# Helices Against a Helix: A Binder for GrpE

The target is protein GrpE from Candidatus Levybacteria; the stretch used here may be only one domain of it.

Target sequence: MKKHEEHKKQTNENLENQLKRALADYQNLEKRIASEKSDWIRLSNKDLLLRLLPGLDSLVLAEKHTQDQGVKLSIDHFLDILRAEGVEKIDVTGKNFDPLLMEAVSTKQGKEDEVVEEVKAGYTLNGEVLRPAQVIVGKEN

Starting binder sequence, 65 residues: MSEASFSQLKAMMEVIAESPDEGLYKIFKELLKSLAAADSKNAPKYLEMAELLDKKYKEKVKKSS

This is the structural model for those sequences.
């Protein structure tokens, strides 16, 4: 009687310990997979978006070339998907030159330190600069 | 469109084909079709690119299954 109950108790404790270890191992594996997946997605998104930027430049040119409303709407929809992922075009219109967001590629006669022209669009991802805008900056003499 | 611009679009297509984002794949495919309709001179290039995108994306999905 005592020996049989101690064996049952010991067997239940062994099974309980095996279950606790299996659950801990499973939880640790889930945490590691979630962490690795999160890092992979973040790094892939930045690297992937950097590789998309030349294609975005080509799409802008294609819209200007075709001047087709259907193409414009499709490009706008594509950019809306990127914006939902945190990609924002750097707005340079009417701004002063900002070396954190922009790269001056030349100067033109104009109001000192104002952006005169956007040569190539710049973009941010969640506030981090992926590529600075390339601009022409005004110079008064 | 210049040859450089098509090369850049093709590189973009290859990146999108490897993306896990199905929405990005679908909208870029529709964008290529819109470009083909609006730029008849280059329509074969856009449509060929759309077909290649489909092929690469479907092969990627099968490998992931």
């Amino acid at each position: 009687m005592k020996k049989h109950e101690e064996h049952k108790k010991q067997t239940n404790e062994n099974l309980e310990n095996q279950l606790k270890r299996a659950l801990a191992d499973y939880q640790n594996l889930e945490k590691r997979i979630a962490s690795e997946k999160s890092d992979w997605i973040r790094l892939s998104n930045k690297d992937l978006l950097l590789r998309l930027l030349p294609g975005l430049d080509s799409l802008v040119l294609a819209e200007k070339h075709t001047q087709d409303q259907g193409v414009k709407l499709s490009i706008d929809h594509f950019l809306d998907i990127l914006r939902a992922e945190g990609v924002e075009k750097i707005d340079v219109t009417g701004k002063n030159f900002d070396p954190l967001l922009m790269e001056a590629v030349s100067t033109k006669q104009g109001k000192e330190d104002e952006v005169v022209e956007e040569v190539k669009a710049g973009y941010t991802l969640n506030g981090e600069v992926l590529r600075p805008a390339q601009v022409i900056v005004g110079k008064e003499n | 469109m210049s040859e450089a611009s098509f090369s850049q679009l093709k590189a973009m297509m290859e990146v999108i084909a490897e993306s896990p984002d199905e929405g990005l794949y679908k909208i870029f495919k529709e964008l290529l079709k819109s470009l083909a309709a609006a730029d008849s001179k280059n329509a074969p290039k856009y449509l060929e690119m759309a077909e290649l995108l489909d092929k690469k994306y479907k092969e990627k999905v099968k490998k992931s299954s």

The structures and binding outcomes below were all computed from predicted interfaces; none has been measured.

## The first helix, facing L52 to L59 of the target

The first design carried the mutation Q8N. Q8 sits near the start of the binder's helix 1, where it lay against the target's P54 and hydrogen-bonded to its S58. The predicted affinity of the Q8N variant, set against that of the starting design, came out ahead, so N8 was carried forward in the current lead. N8 kept both contacts, so they don't explain the gain. Asparagine has the same amide group on a shorter side chain, and may lose less freedom when held in place.

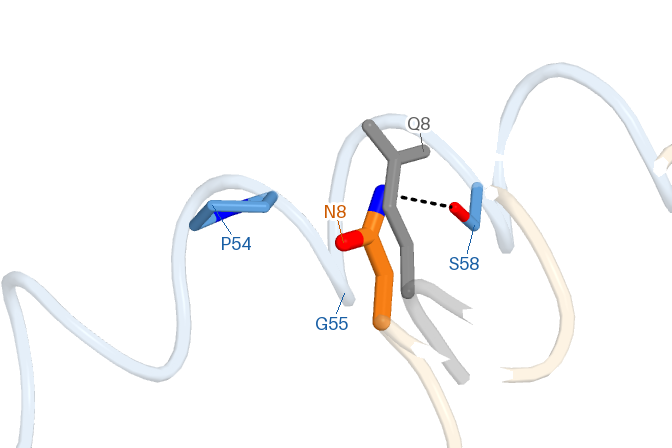
Q8N beside the target's P54, G55 and S58, with the old side chain in gray, the new one in orange and the target in blue. Here and below, any dashes link polar atoms that lie close in one sampled model; only those that persist from model to model count as bonds in the text.

The next design paired L9V with L35A. L9, one residue along helix 1, lay against the target's G55, S58 and L59; L35, on the binder's helix 2, covered V71. With both mutations in place, binding to the target was predicted to be weaker than for the current lead, which stayed as it was. V9 kept only L59, and A35 hardly reached V71. Contacts from the binder's M1 to A62 and from the backbone of S5 to S58 also disappeared, while I16 gained L52. Both new side chains are smaller, which probably left less greasy surface buried, but the pair can't show which one cost more.

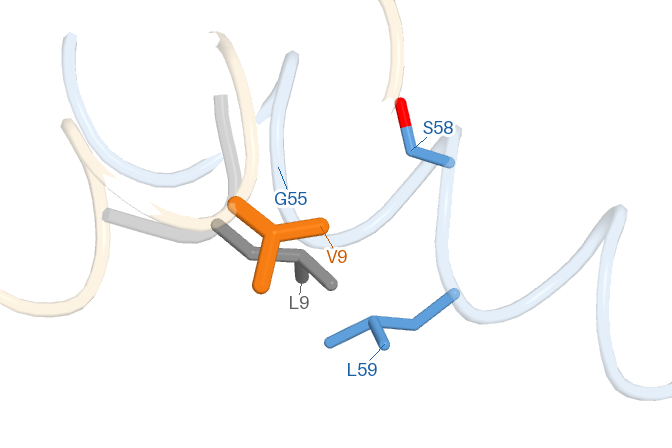
L9V beside the target's G55, S58 and L59.

L9N then changed position 9 alone, where leucine still touched G55, S58 and L59. Of the two, the current lead and the L9N variant, the better predicted binder was the current lead, by a wide margin. The model no longer settled on a reliable placement for the binder, so there are no new contacts to read. The likely reason is polarity: asparagine's amide is a poor substitute for a greasy side chain next to L59.

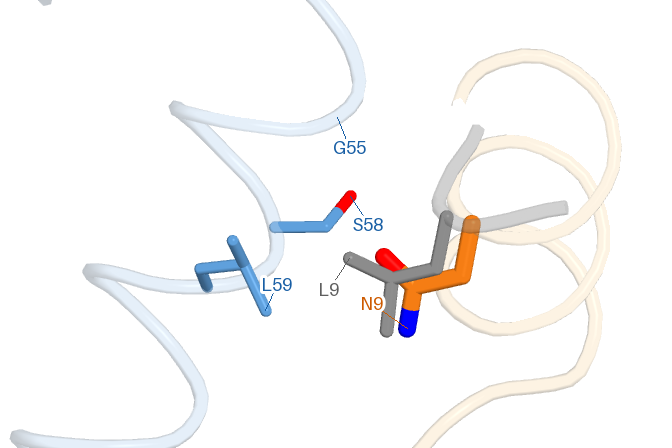
L9N beside the target's G55, S58 and L59.

A11L and M12V came together. A11 had no lasting contact with the target, whereas M12 reached L52, G55, L56, L59 and F78, more target residues than any of its neighbors. If both mutations are made, the binder is expected to bind the target much worse, so neither was kept. L11 only grazed R51, V12 held on to just L52 and G55, and the binder's V15 lost R51. Valine is shorter than methionine and probably couldn't fill the same space, though A11L may have contributed to the loss.

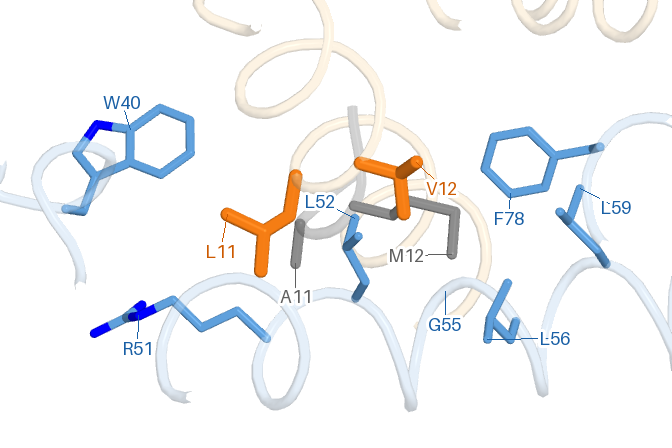
M12V and A11L beside target residues including R51, L52, L56, L59 and F78.

## Helix 2 at V71 and S74, and the rest of helix 1

S34N moved to the binder's helix 2, where S34 touched the target's V71 and hydrogen-bonded to S74. The predicted affinity of the S34N variant, set against the current lead's, came out even, and serine stayed. N34 kept both contacts and added G70, while the hydrogen bond from the backbone of S5 to S58 was lost. The gain and the loss may roughly have cancelled.

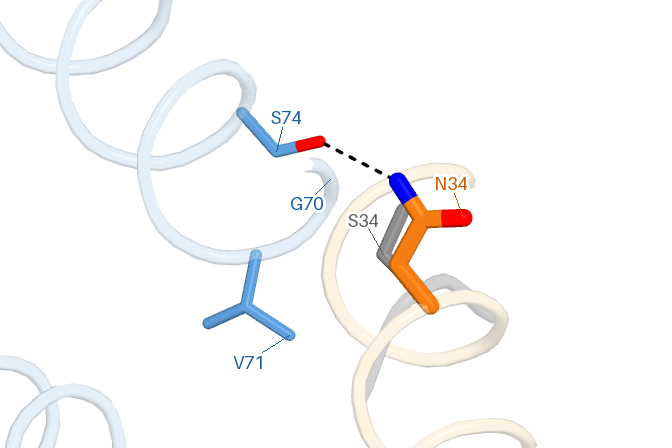
S34N beside the target's G70, V71 and S74.

The next design combined L9P with E18S. L9 still covered G55, S58 and L59; E18, near the end of helix 1, had no lasting contact with the target. With these mutations in place, binding was predicted to be far weaker than for the current lead, which was kept. Again, no trustworthy arrangement emerged. Proline tends to disrupt a helix and is a smaller greasy group than leucine, so L9P is the likelier culprit, but E18S was not tested apart from it.

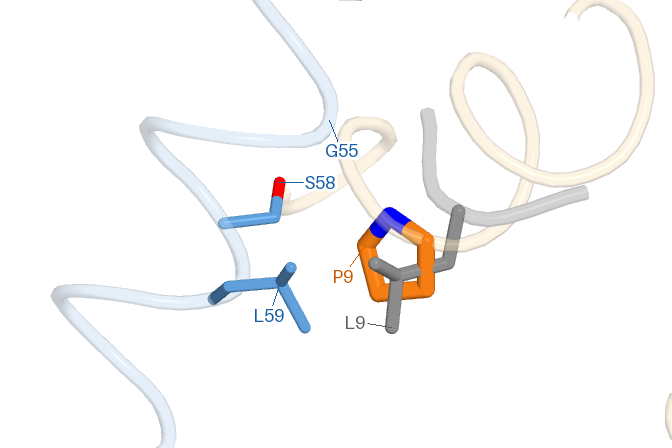
L9P, laid onto the earlier design's pose, beside the target's G55, S58 and L59.

V15F came next. V15, further along helix 1, lay against the target's L48, R51 and L52. Of the two, the current lead and the V15F variant, the better predicted binder was neither, and valine stayed. F15 kept L48 and L52 but lost R51. Both side chains are greasy, which may be what this spot mainly asks for.

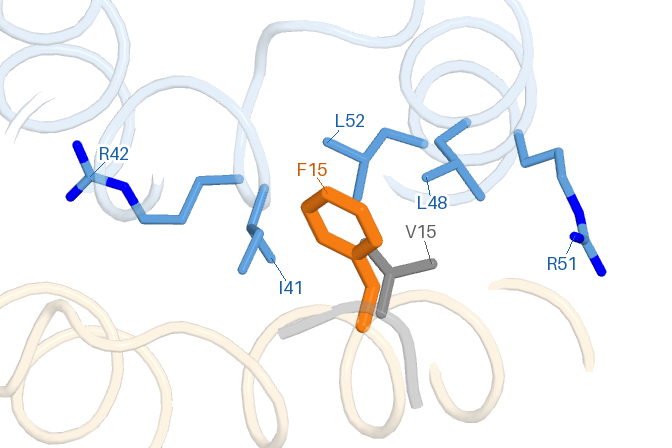
V15F beside the target's I41, R42, L48, R51 and L52.

## The middle of helix 2 and the start of helix 1

L31I and M49L were made together. L31, on helix 2, touched the target's L59, S74, I75 and F78; M49, on the binder's third helix, had no lasting contact with the target. If both are made, the binder is expected to bind the target better, and both were carried forward into a new lead. I31 touched the same four residues as before, and L49 still touched none. Nearby, I16 gained L52, I27 gained S74 and L35 gained A62, while S34 lost its hydrogen bond to S74. Those small shifts may account for the gain, but neither mutation can claim it alone.

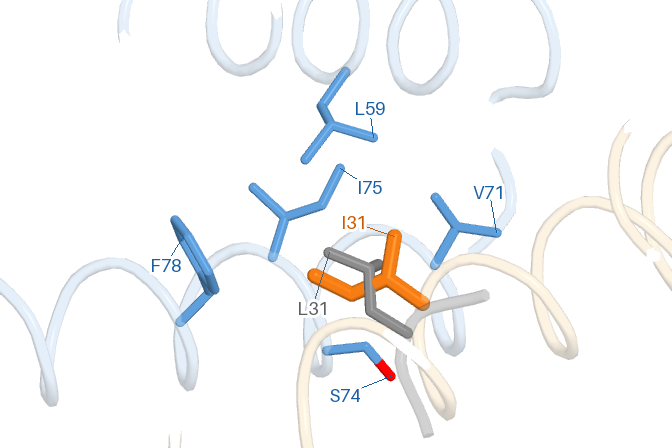
L31I beside the target's L59, V71, S74, I75 and F78.

N8F returned to position 8, where N8 lay against P54 and hydrogen-bonded to S58. The predicted affinity of the N8F variant, set against the current lead's, came out far behind, so asparagine stayed. The binder's placement became too uncertain to read contacts from. Phenylalanine is much bulkier, and its side chain can't replace the amide's hydrogen bond to S58, which probably counted against it.

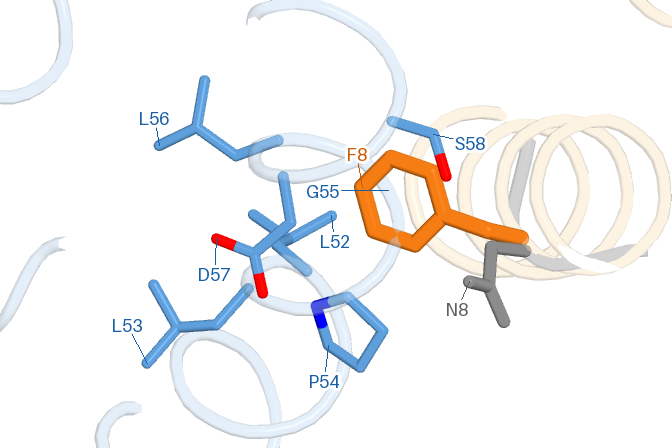
N8F, laid onto the earlier design's pose, beside target residues including P54, G55 and S58.

## The loop between the helices, and the ends of helix 2

G23R and A38Q changed opposite ends of helix 2. G23 hardly met the target's I81, and A38 sat against T66 and D68. With both mutations in place, binding was predicted to be about the same as for the current lead, and neither was kept. R23 now covered I81 and formed a salt bridge with the target's acidic E85, while Q38 kept A38's contacts. Elsewhere, S34 lost V71, which may have offset the new charge pairing.

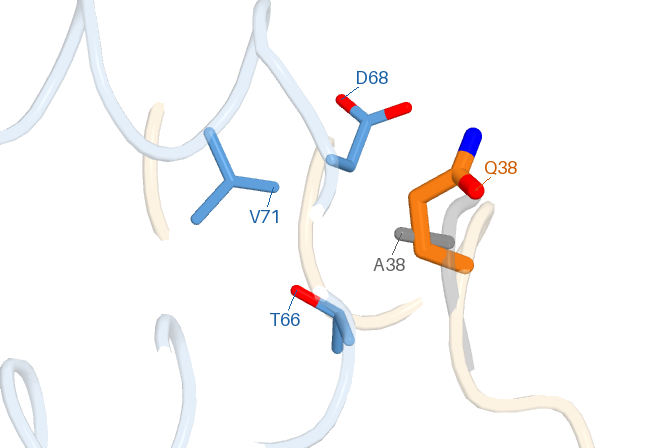
A38Q beside the target's T66, D68 and V71.

D21H and S34N came next. D21, in the loop between the binder's first two helices, sat near the target's E85, negative charge facing negative charge. S34 was touching only V71. Of the two, the current lead and this double variant, the better predicted binder was the variant, so H21 and N34 were carried forward into a new lead. H21 lay against E85 and hydrogen-bonded to it. The side chain of N34 hydrogen-bonded to the backbone of G70 and to S74, and also touched V71. E30 gained S74, while I16 lost L52. Removing the charge clash probably helped. S34N alone had come out even, but in an earlier lead, so the credit can't be divided with certainty.

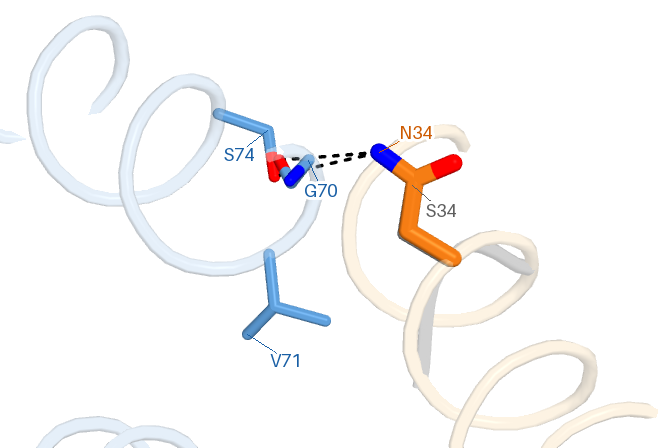
S34N beside the target's G70, V71 and S74.

V15A and G23D followed. V15 still lay against L48, R51 and L52, and G23 hardly met I81. If both are made, the binder is expected to bind the target worse, so the lead stood. A15 kept only R51, and D23 gained nothing over glycine. N8 lost its hydrogen bond to S58, I16 exchanged F78 for L52, and E30 lost S74. Alanine's smaller greasy surface is a plausible cause, but so is a new negative charge in the neighborhood of E85.

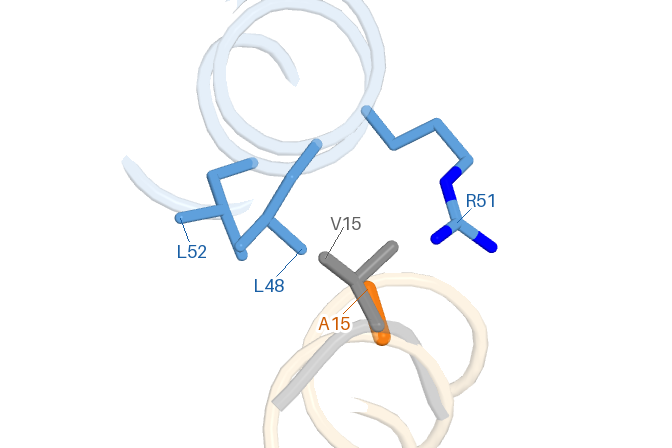
V15A beside the target's L48, R51 and L52.

## The core of helix 1, from S5 to I16

M12W was joined with V15A. M12 still spanned L52, G55, L56, L59 and F78, next to V15's contacts with L48, R51 and L52. The predicted affinity of this variant, set against the current lead's, came out far behind, and neither mutation was kept. The model could not place the binder reliably. Tryptophan is large and rigid where methionine is slim and flexible, so it may not have fitted, but V15A could also have done harm.

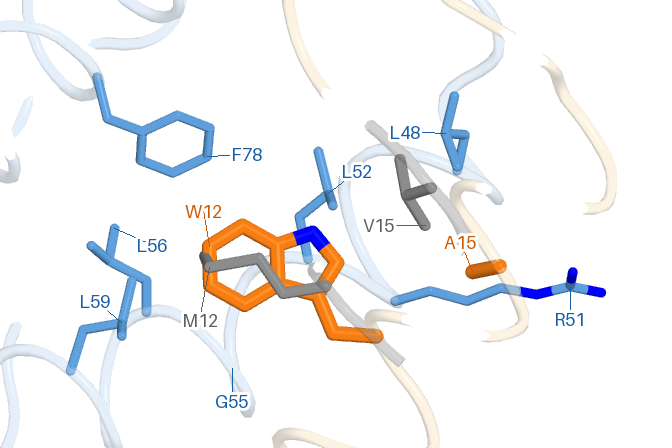
M12W and V15A beside target residues including L48, L52, L56, L59 and F78.

S5A changed the first turn of helix 1, where the backbone of S5 hydrogen-bonded to the target's S58. With S5A in place, binding was predicted to be about the same as for the current lead, which kept its serine. A5 made the same hydrogen bond. That makes sense, because the bond comes from the backbone and not from the side chain that changed.

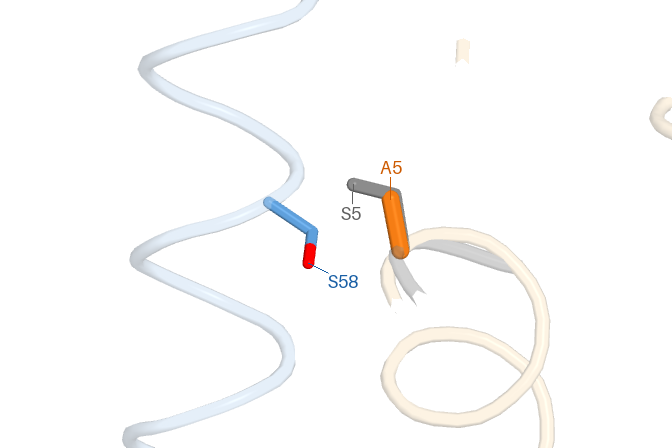
S5A beside the target's S58.

L9F and I16R were made together. L9 covered G55, S58 and L59, and I16 lay against F78. Of the two, the current lead and this variant, the better predicted binder was the current lead, by a wide margin. No dependable placement came out of the model. Putting arginine's charge where isoleucine had met an aromatic ring probably hurt, and phenylalanine may have been too bulky at position 9; the pair doesn't separate them.

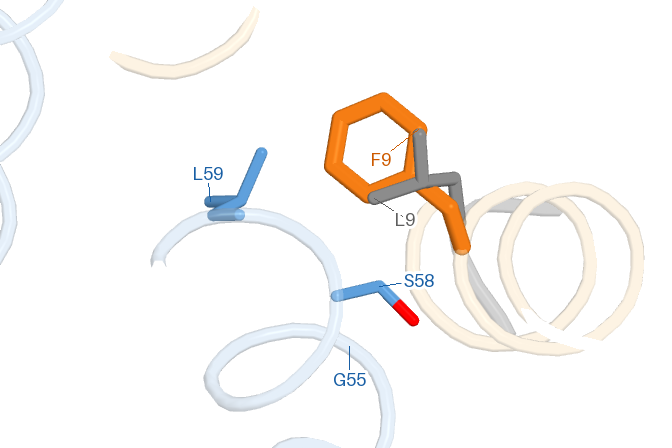
L9F, laid onto the earlier design's pose, beside the target's G55, S58 and L59.

## Helix 2 around F78, and M12 across from it

L24F and L35V both swapped one greasy side chain for another on helix 2. L24 touched F78, I81 and L82, and L35 touched A62 and V71. If both are made, the binder is expected to bind the target equally well, and the lead was left alone. F24 kept its contacts and added E85, while V35 kept only V71. I16 gained L52, but M1 lost A62 and N8 lost its hydrogen bond to S58. Gains and losses may have balanced.

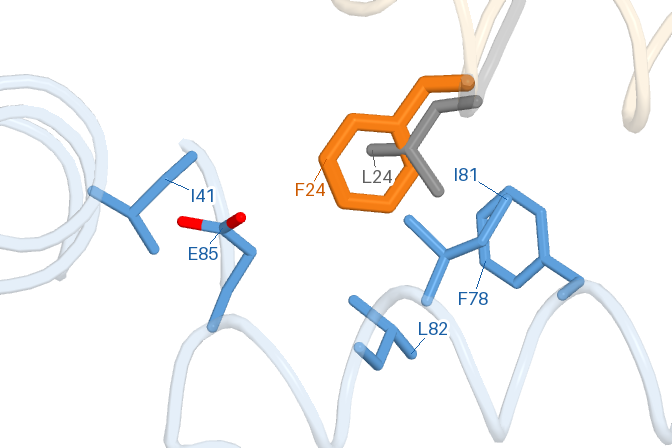
L24F beside the target's I41, F78, I81, L82 and E85.

S5A appeared again, now with I27A. The backbone of S5 was bonded to S58, and I27, in the middle of helix 2, touched S74, H77, F78 and I81. The predicted affinity of this variant, set against the current lead's, came out even, so nothing was carried forward. A27 kept only F78, and A5 no longer showed its hydrogen bond to S58. The contacts don't explain why so much could be lost at no predicted cost.

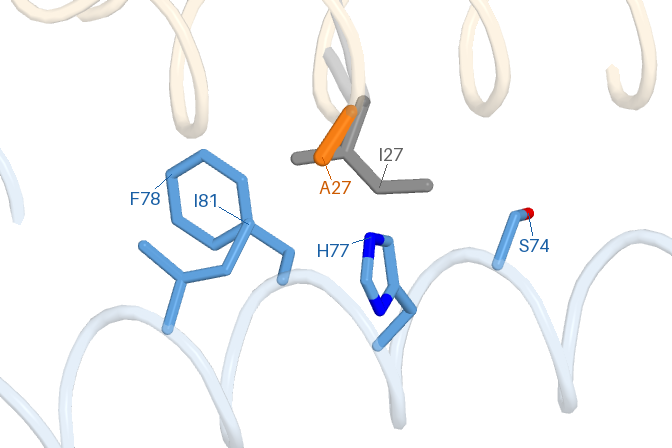
I27A beside the target's S74, H77, F78 and I81.

M12Y and S19N came together. M12 had its usual five partners, L52, G55, L56, L59 and F78, and S19, in the loop after helix 1, touched L48. With both in place, binding was predicted to be far weaker than for the current lead, which stayed. The binder's position could not be predicted with any assurance. Tyrosine brings a rigid ring and a polar hydroxyl to a mostly greasy site, a likely problem, although S19N may have added to it.

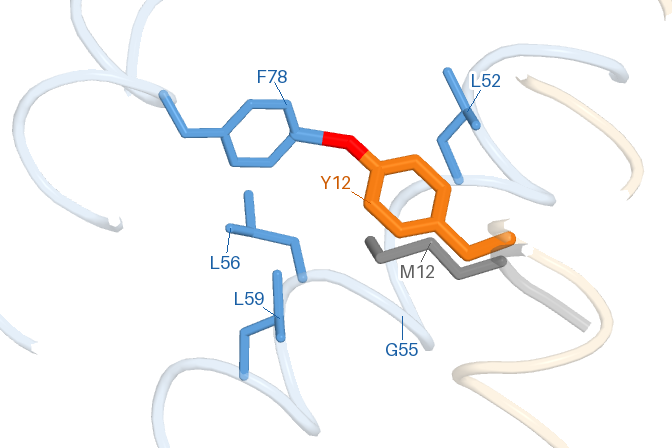
M12Y beside the target's L52, G55, L56, L59 and F78.

## The final design and what this target wants

The best design overall was the one that brought in D21H and S34N. Together with the earlier Q8N, L31I and M49L, it differs from the start by five mutations, and it is predicted to bind far better.

Final binder sequence: MSEASFSNLKAMMEVIAESPHEGLYKIFKEILKNLAAADSKNAPKYLELAELLDKKYKEKVKKSS

The predictions favor a greasy ridge along helix 1, set against the target's L52 to L59 and F78. Position 9 wants leucine: asparagine alone was predicted to be much worse, and valine, proline and phenylalanine each appeared in a losing pair. Position 12 seems to want methionine, since valine, tryptophan and tyrosine all came with large predicted losses, though never alone. Position 15 accepts valine or phenylalanine, while alanine appeared only in losing pairs. Position 8 favors a small polar side chain that can reach S58, not a bulky aromatic one.

Helix 2 looks more forgiving. Greasy residues suit positions 24, 31 and 35, with alanine at 35 under suspicion from one losing pair, and position 27 tolerated even alanine. At position 34, serine or asparagine can bond to S74, and asparagine can also reach G70. Near the target's E85, a residue that can pair with the acid, such as histidine at position 21, looks wiser than another negative charge. At position 5 the side chain seems to matter little.

What to avoid, on these predictions, is polar or helix-breaking residues at position 9, rigid rings at position 12, and acidic groups facing E85.

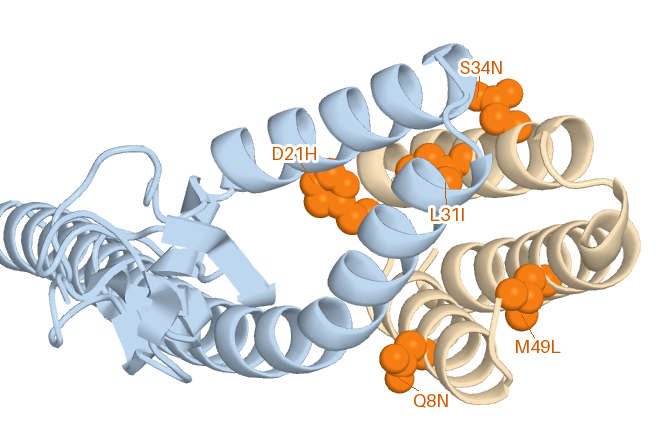
The whole final complex, with the target in pale blue, the binder in pale orange and the side chains that differ from the start shown as orange spheres.